Engineer: The target is a globin from Phenylobacterium sp.: MNSQAILDSLELVADRCEDPAPQVYERLFARYPETEALFVGDKRGAARGQMLRQATETLLDYLGPNIYAANFLKAELRNHDDIGVPGEIFPRFYQAMAEAFADILGEDWTPDMQGAWNDLTAQVEQIVQGEPQTI

The starting design is a 71-residue minibinder: NYWRGFSREEKIREAEEYLEQVEILAEDLENHPGEYSPEGRINLLAWIRYFLKVVEDIEEALEEQEREEAQ

Co-folded model of the target and the binder:
């Protein structure tokens, strides 16, 4: 996976967009309407904001030292079952992030960024489905 | 407990972040109850319960770290 392309996309988005959360959730809900029910009580956005923050910090750990990211993603699967959301919410979340970022960056969204985000989403999907990691 | 990989300062910061979100959700439930359907209220309580479980896991990891450092 091309970690630098993901990091570059995050840096560019931060330069152009003060808060990408509305666009990320717009993409998530448009592609996966069933996920909107997860936030039916979250009118002020506290749960949405915290979830995006957690997903981003976990992504940064996964791309770097990978101290906790795989175990965190497995634990979030169990906790989301308590709220009634399918276990594949995280790969869908990272997919929505990539789609929002591609829209924000426009011509600056590169094929390397697209490929790296696709690889990330696939790796996260393997983690949440319980497939063995080859580490 | 995946929080073991965090530093002490990171664990404390994360616990405080989750507790802040619990406060926001609980105040909304108490001060604006008529704005929620029964389903919405159940969802809000589920988020509160989820965040509190995260705080409990962090507290357990902090206690374990303190025991290990006291050896």
């Amino acid at each position: 996976m091309n970690s630098q392309a993901i990091l570059d996309s995050l840096e560019l988005v931060a330069d152009r967009c003060e808060d990408p959360a509305p666009q990320v959730y717009e993409r998530l809900f448009a592609r996966y309407p069933e996920t909107e029910a997860l936030f039916v009580g979250d009118k002020r956005g506290a749960a949405r904001g915290q979830m995006l923050r957690q997903a981003t910090e976990t992504l940064l750990d996964y791309l770097g030292p990978n101290i906790y990211a795989a175990n965190f993603l497995k634990a979030e699967l169990r906790n989301h079952d308590d709220i009634g959301v399918p276990g594949e919410i995280f790969p869908r979340f990272y997919q929505a992030m990539a789609e929002a970022f591609a829209d924000i960056l426009g011509e600056d969204w590169t094929p390397d960024m697209q490929g790296a985000w696709n690889d990330l989403t696939a790796q996260v999907e393997q983690i949440v489905q319980g497939e063995p990691q080859t580490i | 407990n995946y929080w073991r990989g965090f530093s002490r300062e990171e664990k404390i910061r994360e616990a405080e972040e989750y507790l802040e979100q619990v406060e926001i959700l609980a105040e909304d439930l108490e001060n604006h109850p008529g704005e929620y359907s029964p389903e919405g209220r159940i969802n809000l309580l589920a988020w509160i319960r989820y965040f509190l479980k995260v705080v409990e896991d962090i507290e357990e990891a902090l206690e374990e770290q303190e025991r290990e450092e006291a050896q």

How does it sit?

Analyst: Every structure and outcome here is computed, not measured. The binder's N-terminal loop rests against target Y68, N71, F72 and A75. Helix 1 runs along target R44, A46, Q50, R53 and Q54, and the connecting loop meets target G41 and K43. Helix 2 hydrogen-bonds to the target backbone at L38 and G41 and reaches across to target E76 and I83.

Engineer: What do E17G in helix 1 and L44F and K53R in helix 2 do?

Analyst: Predicted binding is much weaker. Originally, binder E17 lies against target R53, while binder L44 and K53 graze target G41 and N79, respectively. The mutant has no reliable placement, so contacts cannot identify the cause.

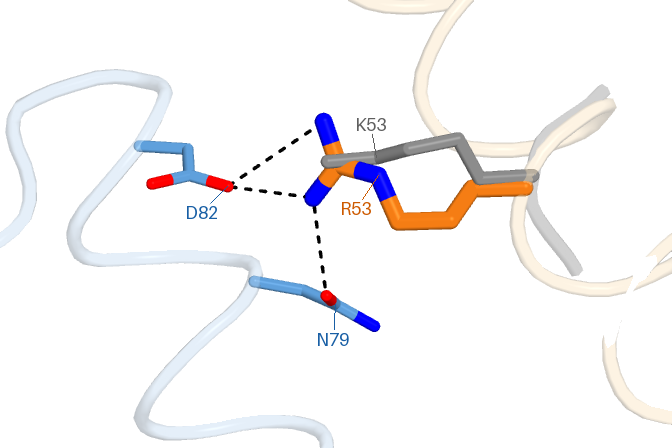
K53R near target N79 and D82, with the old side chain gray, the new one orange and target residues blue. Throughout, dashed lines are the polar contacts of just the one model drawn; a bond that most other predictions lack is treated as absent in the text.

Engineer: And W47Y, in helix 2?

Analyst: Predicted affinity is far lower. The tryptophan hydrogen-bonds to the backbone of target L38 and packs against target F39 and A47. With tyrosine, no dependable pose emerges, perhaps because its smaller ring and differently placed donor cannot do both jobs.

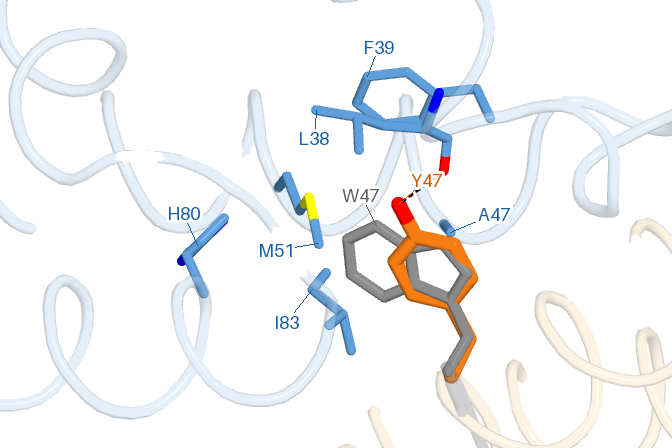
W47Y among target L38, F39, A47, M51, H80 and I83.

Engineer: What about H32W, in the connecting loop?

Analyst: It is predicted to be tolerated. The histidine only brushes target R44, and tryptophan finds no lasting partner. Binder I24 and E27 gain contacts with target R44, while binder N43 loses those with target V40 and G41. The starting design remains the reference.

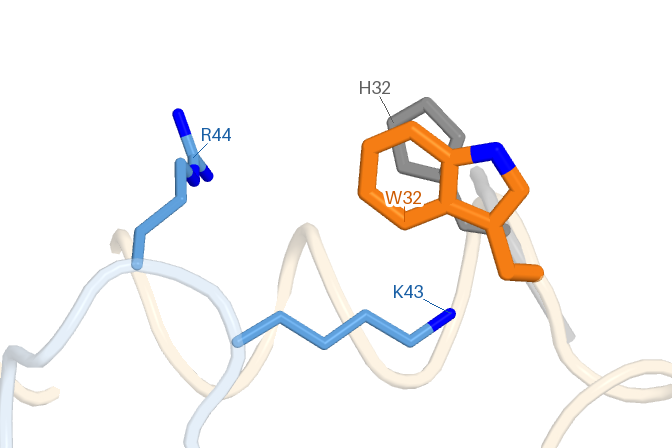
H32W near target K43 and R44.

Engineer: How does Y2A, in the N-terminal loop, fare?

Analyst: Predicted binding is stronger, and this design becomes the reference. Tyrosine touches target N71, F72 and A75, whereas alanine keeps only F72. However, binder W3 and F6 now also meet that ring, so the smaller residue may let its neighbors settle.

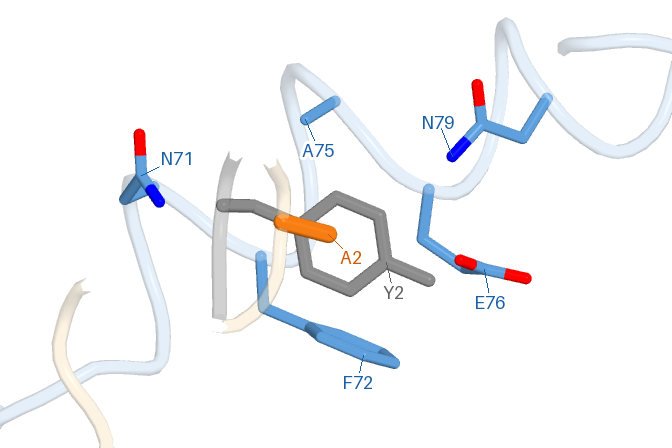
Y2A near target N71, F72 and A75, with the old binder laid onto the new pose.

Engineer: And R4E, in the same loop?

Analyst: Predicted affinity is about the same, so R4 stays. Arginine skims target N71, glutamate holds no steady contact, and binder Y50 picks up target N79. Charge seems to matter little here.

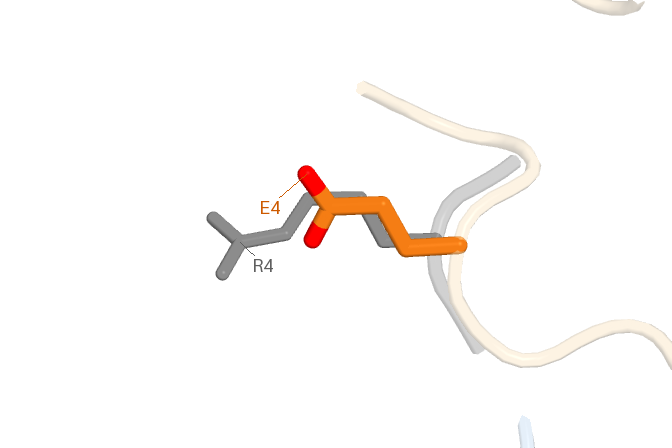
R4E, with no target residue close enough to draw.

Engineer: What about E14I and L25F in helix 1, with Y36I in the connecting loop?

Analyst: They are predicted to destabilize the complex greatly. Binder position 14 loses its salt bridge to target R53, and position 36 loses most of its contact with target G41 and K43. Binder F25 reaches beyond target A46 to D42 and A47, but other contacts with target R53 and R44 disappear. The losses may outweigh the added packing, though no mutation is isolated.

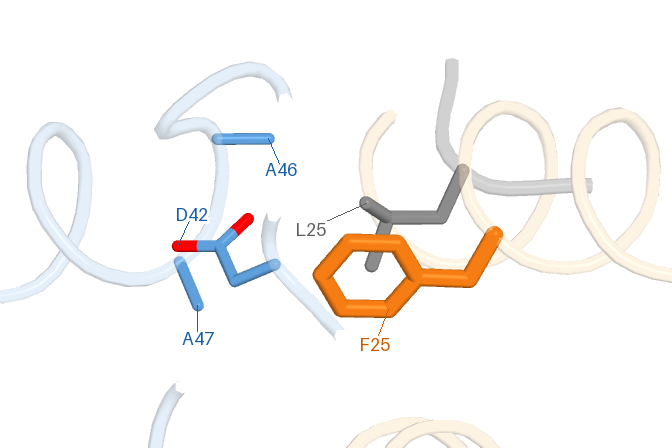
L25F beside target D42, A46 and A47.

Engineer: What does G5L do in the N-terminal loop?

Analyst: Predicted affinity is much higher, and G5L joins Y2A in the reference. Glycine hardly reaches target I67 and Y68, while leucine nestles against target Y68 and N71, plausibly covering surface that glycine leaves exposed. Binder E17 also gains a salt bridge to target R53.

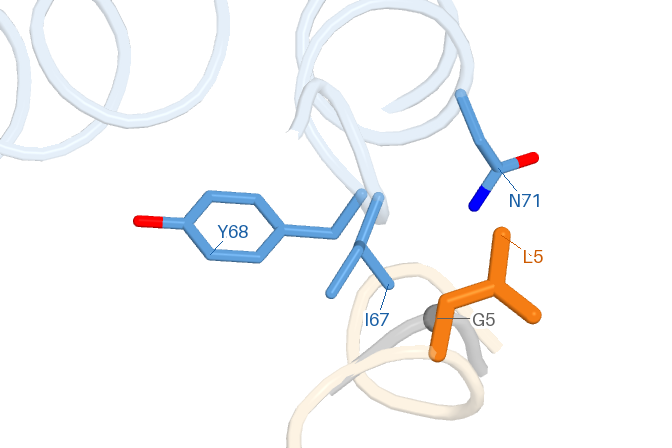
G5L beside target I67, Y68 and N71.

Engineer: And E35L, in the connecting loop?

Analyst: Predicted binding is essentially unchanged, and the reference stands. There, E35 forms a salt bridge with target R44, whereas leucine merely grazes target K43 and R44. That bridge appears dispensable.

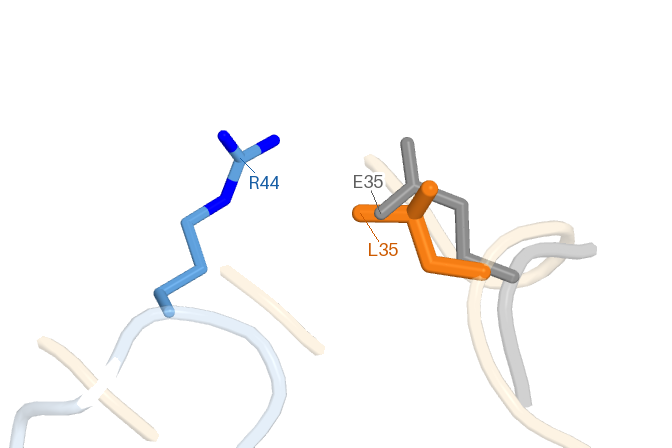
E35L near target R44.

Engineer: What about F6H in the N-terminal loop, E10N in helix 1 and F51I in helix 2?

Analyst: This design is far less likely to bind, by the model. In the reference, binder F6 lies against target Y68 and F72, binder E10 brushes target Y68, and binder F51 covers target A47, Q50 and M51. The mutant cannot be placed reliably. Lost phenylalanine packing is a plausible cause, but the effects cannot be separated.

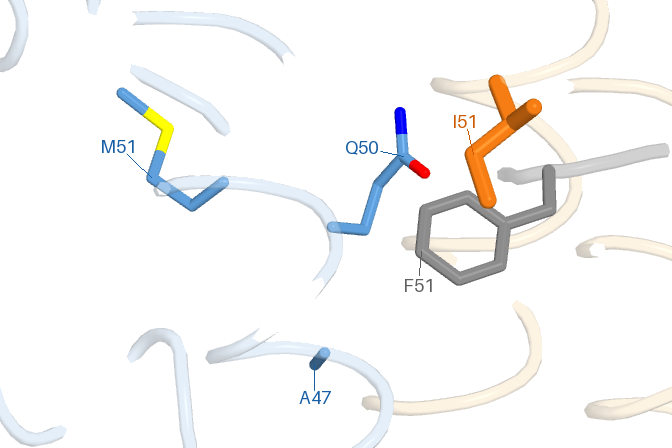
F51I beside target A47, Q50 and M51.

Engineer: How about E27S, in helix 1?

Analyst: It is predicted to be neutral and is not kept. Neither side chain holds a lasting target contact.

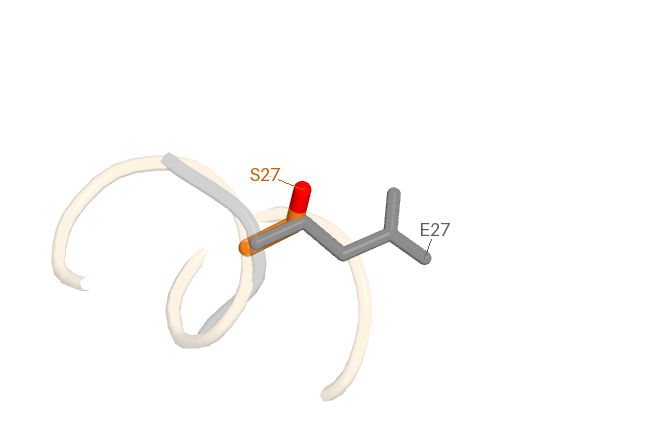
E27S, with no target residue within drawing range.

Engineer: And E30R in helix 1, with L44A and A46L in helix 2?

Analyst: Together they are predicted to be advantageous, and all three enter the reference. Binder L46 reaches target I83, a nonpolar contact the alanine lacks. Binder position 44 sits against target G41 before and after, and position 30 has no steady contact either way. The new leucine contact may explain the gain, but no design tests it alone.

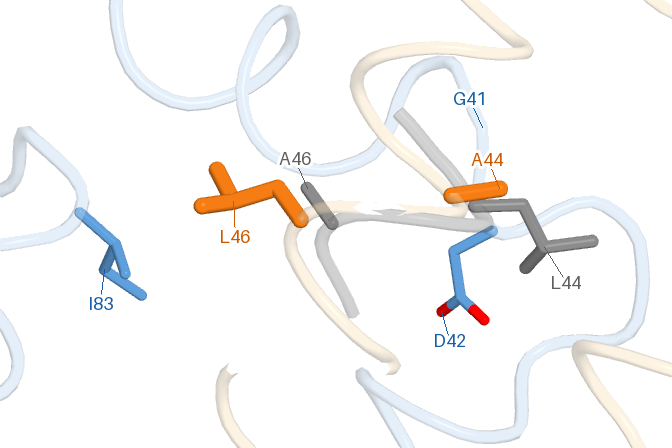
L44A and A46L near target G41, D42 and I83.

Engineer: What does A44F do in helix 2?

Analyst: It is predicted to be very damaging. Both residues touch target G41, and binder H32 and Y50 even gain contacts with target R44 and M51, respectively, so the contacts don't explain it. Since leucine and alanine are both accommodated, the rigid ring may fit poorly against this target loop, which could also apply to the earlier L44F.

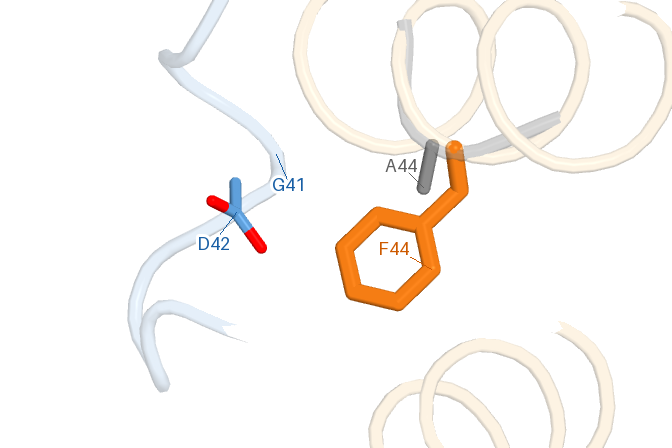
A44F beside target G41 and D42.

Engineer: What about F6V and Y36D in the loops, with E17Y in helix 1?

Analyst: Predicted binding is far weaker. Binder V6 keeps target Y68 but loses F72. Binder Y17 still touches target R53 but cannot form the salt bridge. Binder D36 trades packing against target G41 and K43 for a salt bridge to that lysine. Binder N43 also loses its hydrogen bond to target L38. Any of these could contribute.

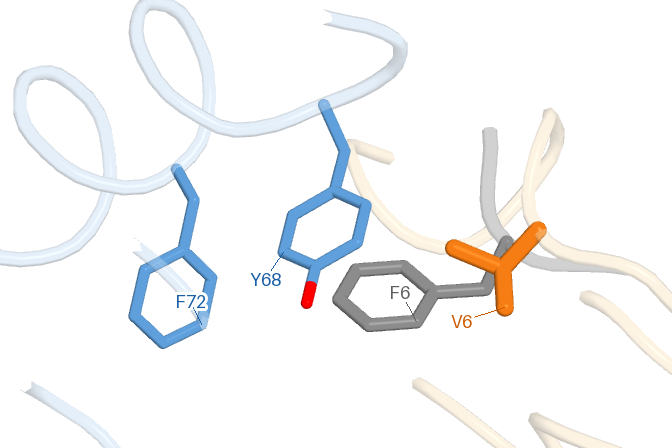
F6V beside target Y68 and F72.

Engineer: And D28K, in helix 1?

Analyst: Predicted affinity hardly moves, so D28 stays. Aspartate forms a salt bridge with target R44, while lysine lies along target K43 and R44 despite the like charge. Binder E35 loses its bridge to that arginine, but binder E27 gains one, which may compensate.

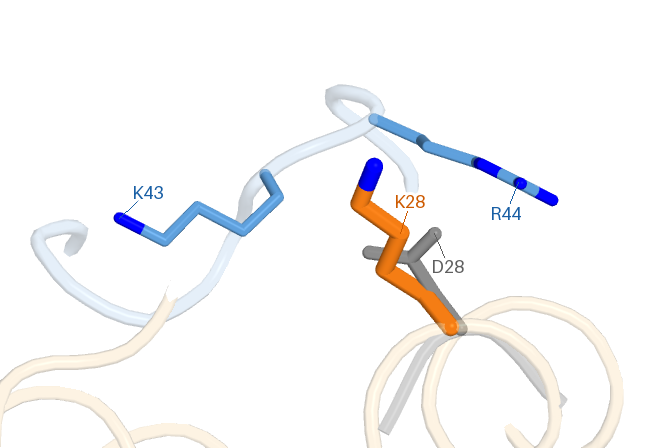
D28K beside target K43 and R44.

Engineer: How do L5M in the N-terminal loop, I24Y in helix 1 and W47Q in helix 2 fare?

Analyst: By the model, binding is much less likely. In the reference, binder L5 meets target I67 and Y68, and binder I24 meets target A46. Binder W47 bonds to the target L38 backbone and touches target F39, A47, M51 and I83. The mutant has no trustworthy pose. Given W47Y, losing the tryptophan is a likely cause, though the other mutations may contribute.

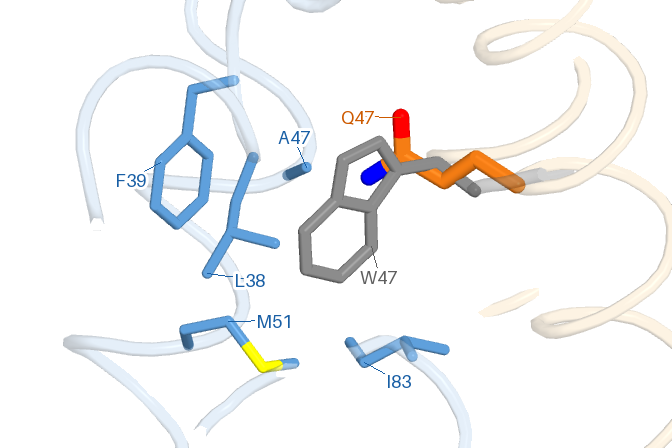
W47Q among target L38, F39, A47, M51 and I83, with the variant laid onto the earlier design's pose.

Engineer: What about Y18I in helix 1, E35D in the connecting loop and Y50L in helix 2?

Analyst: Predicted affinity is much lower. Binder Y18 hydrogen-bonds to target Q54 and leans on Q50, while binder Y50 hydrogen-bonds to target E76 and leans on N79 and I83. Their replacements lose both bonds and most of the packing. Binder D35 preserves the bridge to target R44, so the tyrosine mutations seem the likelier cause.

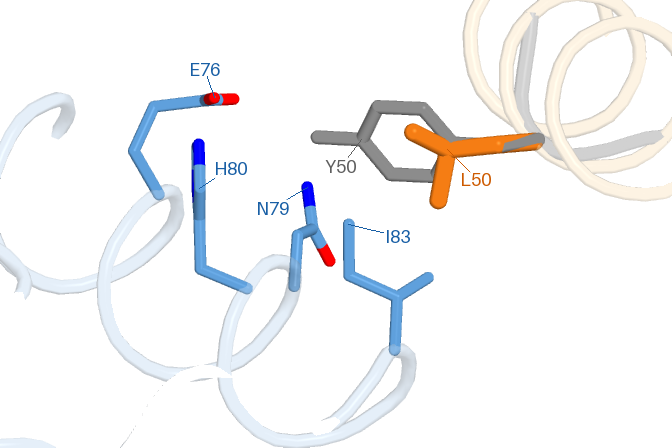
Y50L near target E76, N79, H80 and I83.

Engineer: Which design is best overall?

Analyst: The one carrying Y2A, G5L, E30R, L44A and A46L, with a confidently modelled interface and far stronger predicted binding than the start: NAWRLFSREEKIREAEEYLEQVEILAEDLRNHPGEYSPEGRINALLWIRYFLKVVEDIEEALEEQEREEAQ

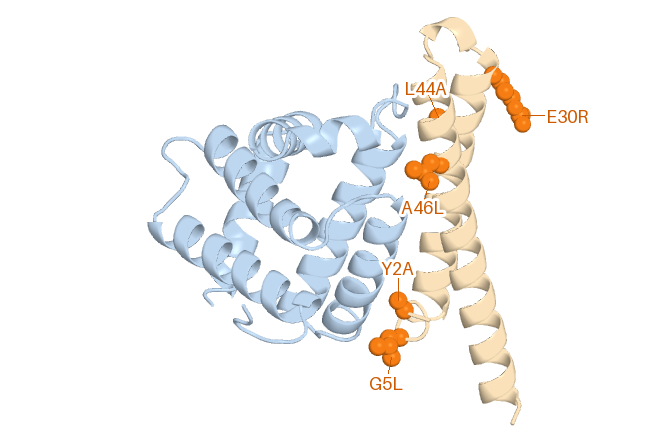
The final complex, with the target pale blue, the binder pale orange and side chains that differ from the start as orange spheres.

Engineer: What does this target want from a binder?

Analyst: The predictions favor tryptophan at binder position 47, combining broad packing with a hydrogen bond to the target L38 backbone. Near target Y68 and F72, they favor a small residue at binder position 2 and leucine at 5.

Combined mutations give less direct support for phenylalanines at binder positions 6 and 51, hydrogen-bonding tyrosines at 18 and 50, a packing tyrosine at 36, leucine at 46 against target I83, and glutamates at 14 and 17 facing target R53.

Binder positions 4, 27, 28, 32 and 35 each tolerate the single mutation tried, so no one salt bridge to target R44 looks essential. The predictions disfavor replacing W47, putting phenylalanine at binder position 44, and changing several aromatic or R53-facing residues at once.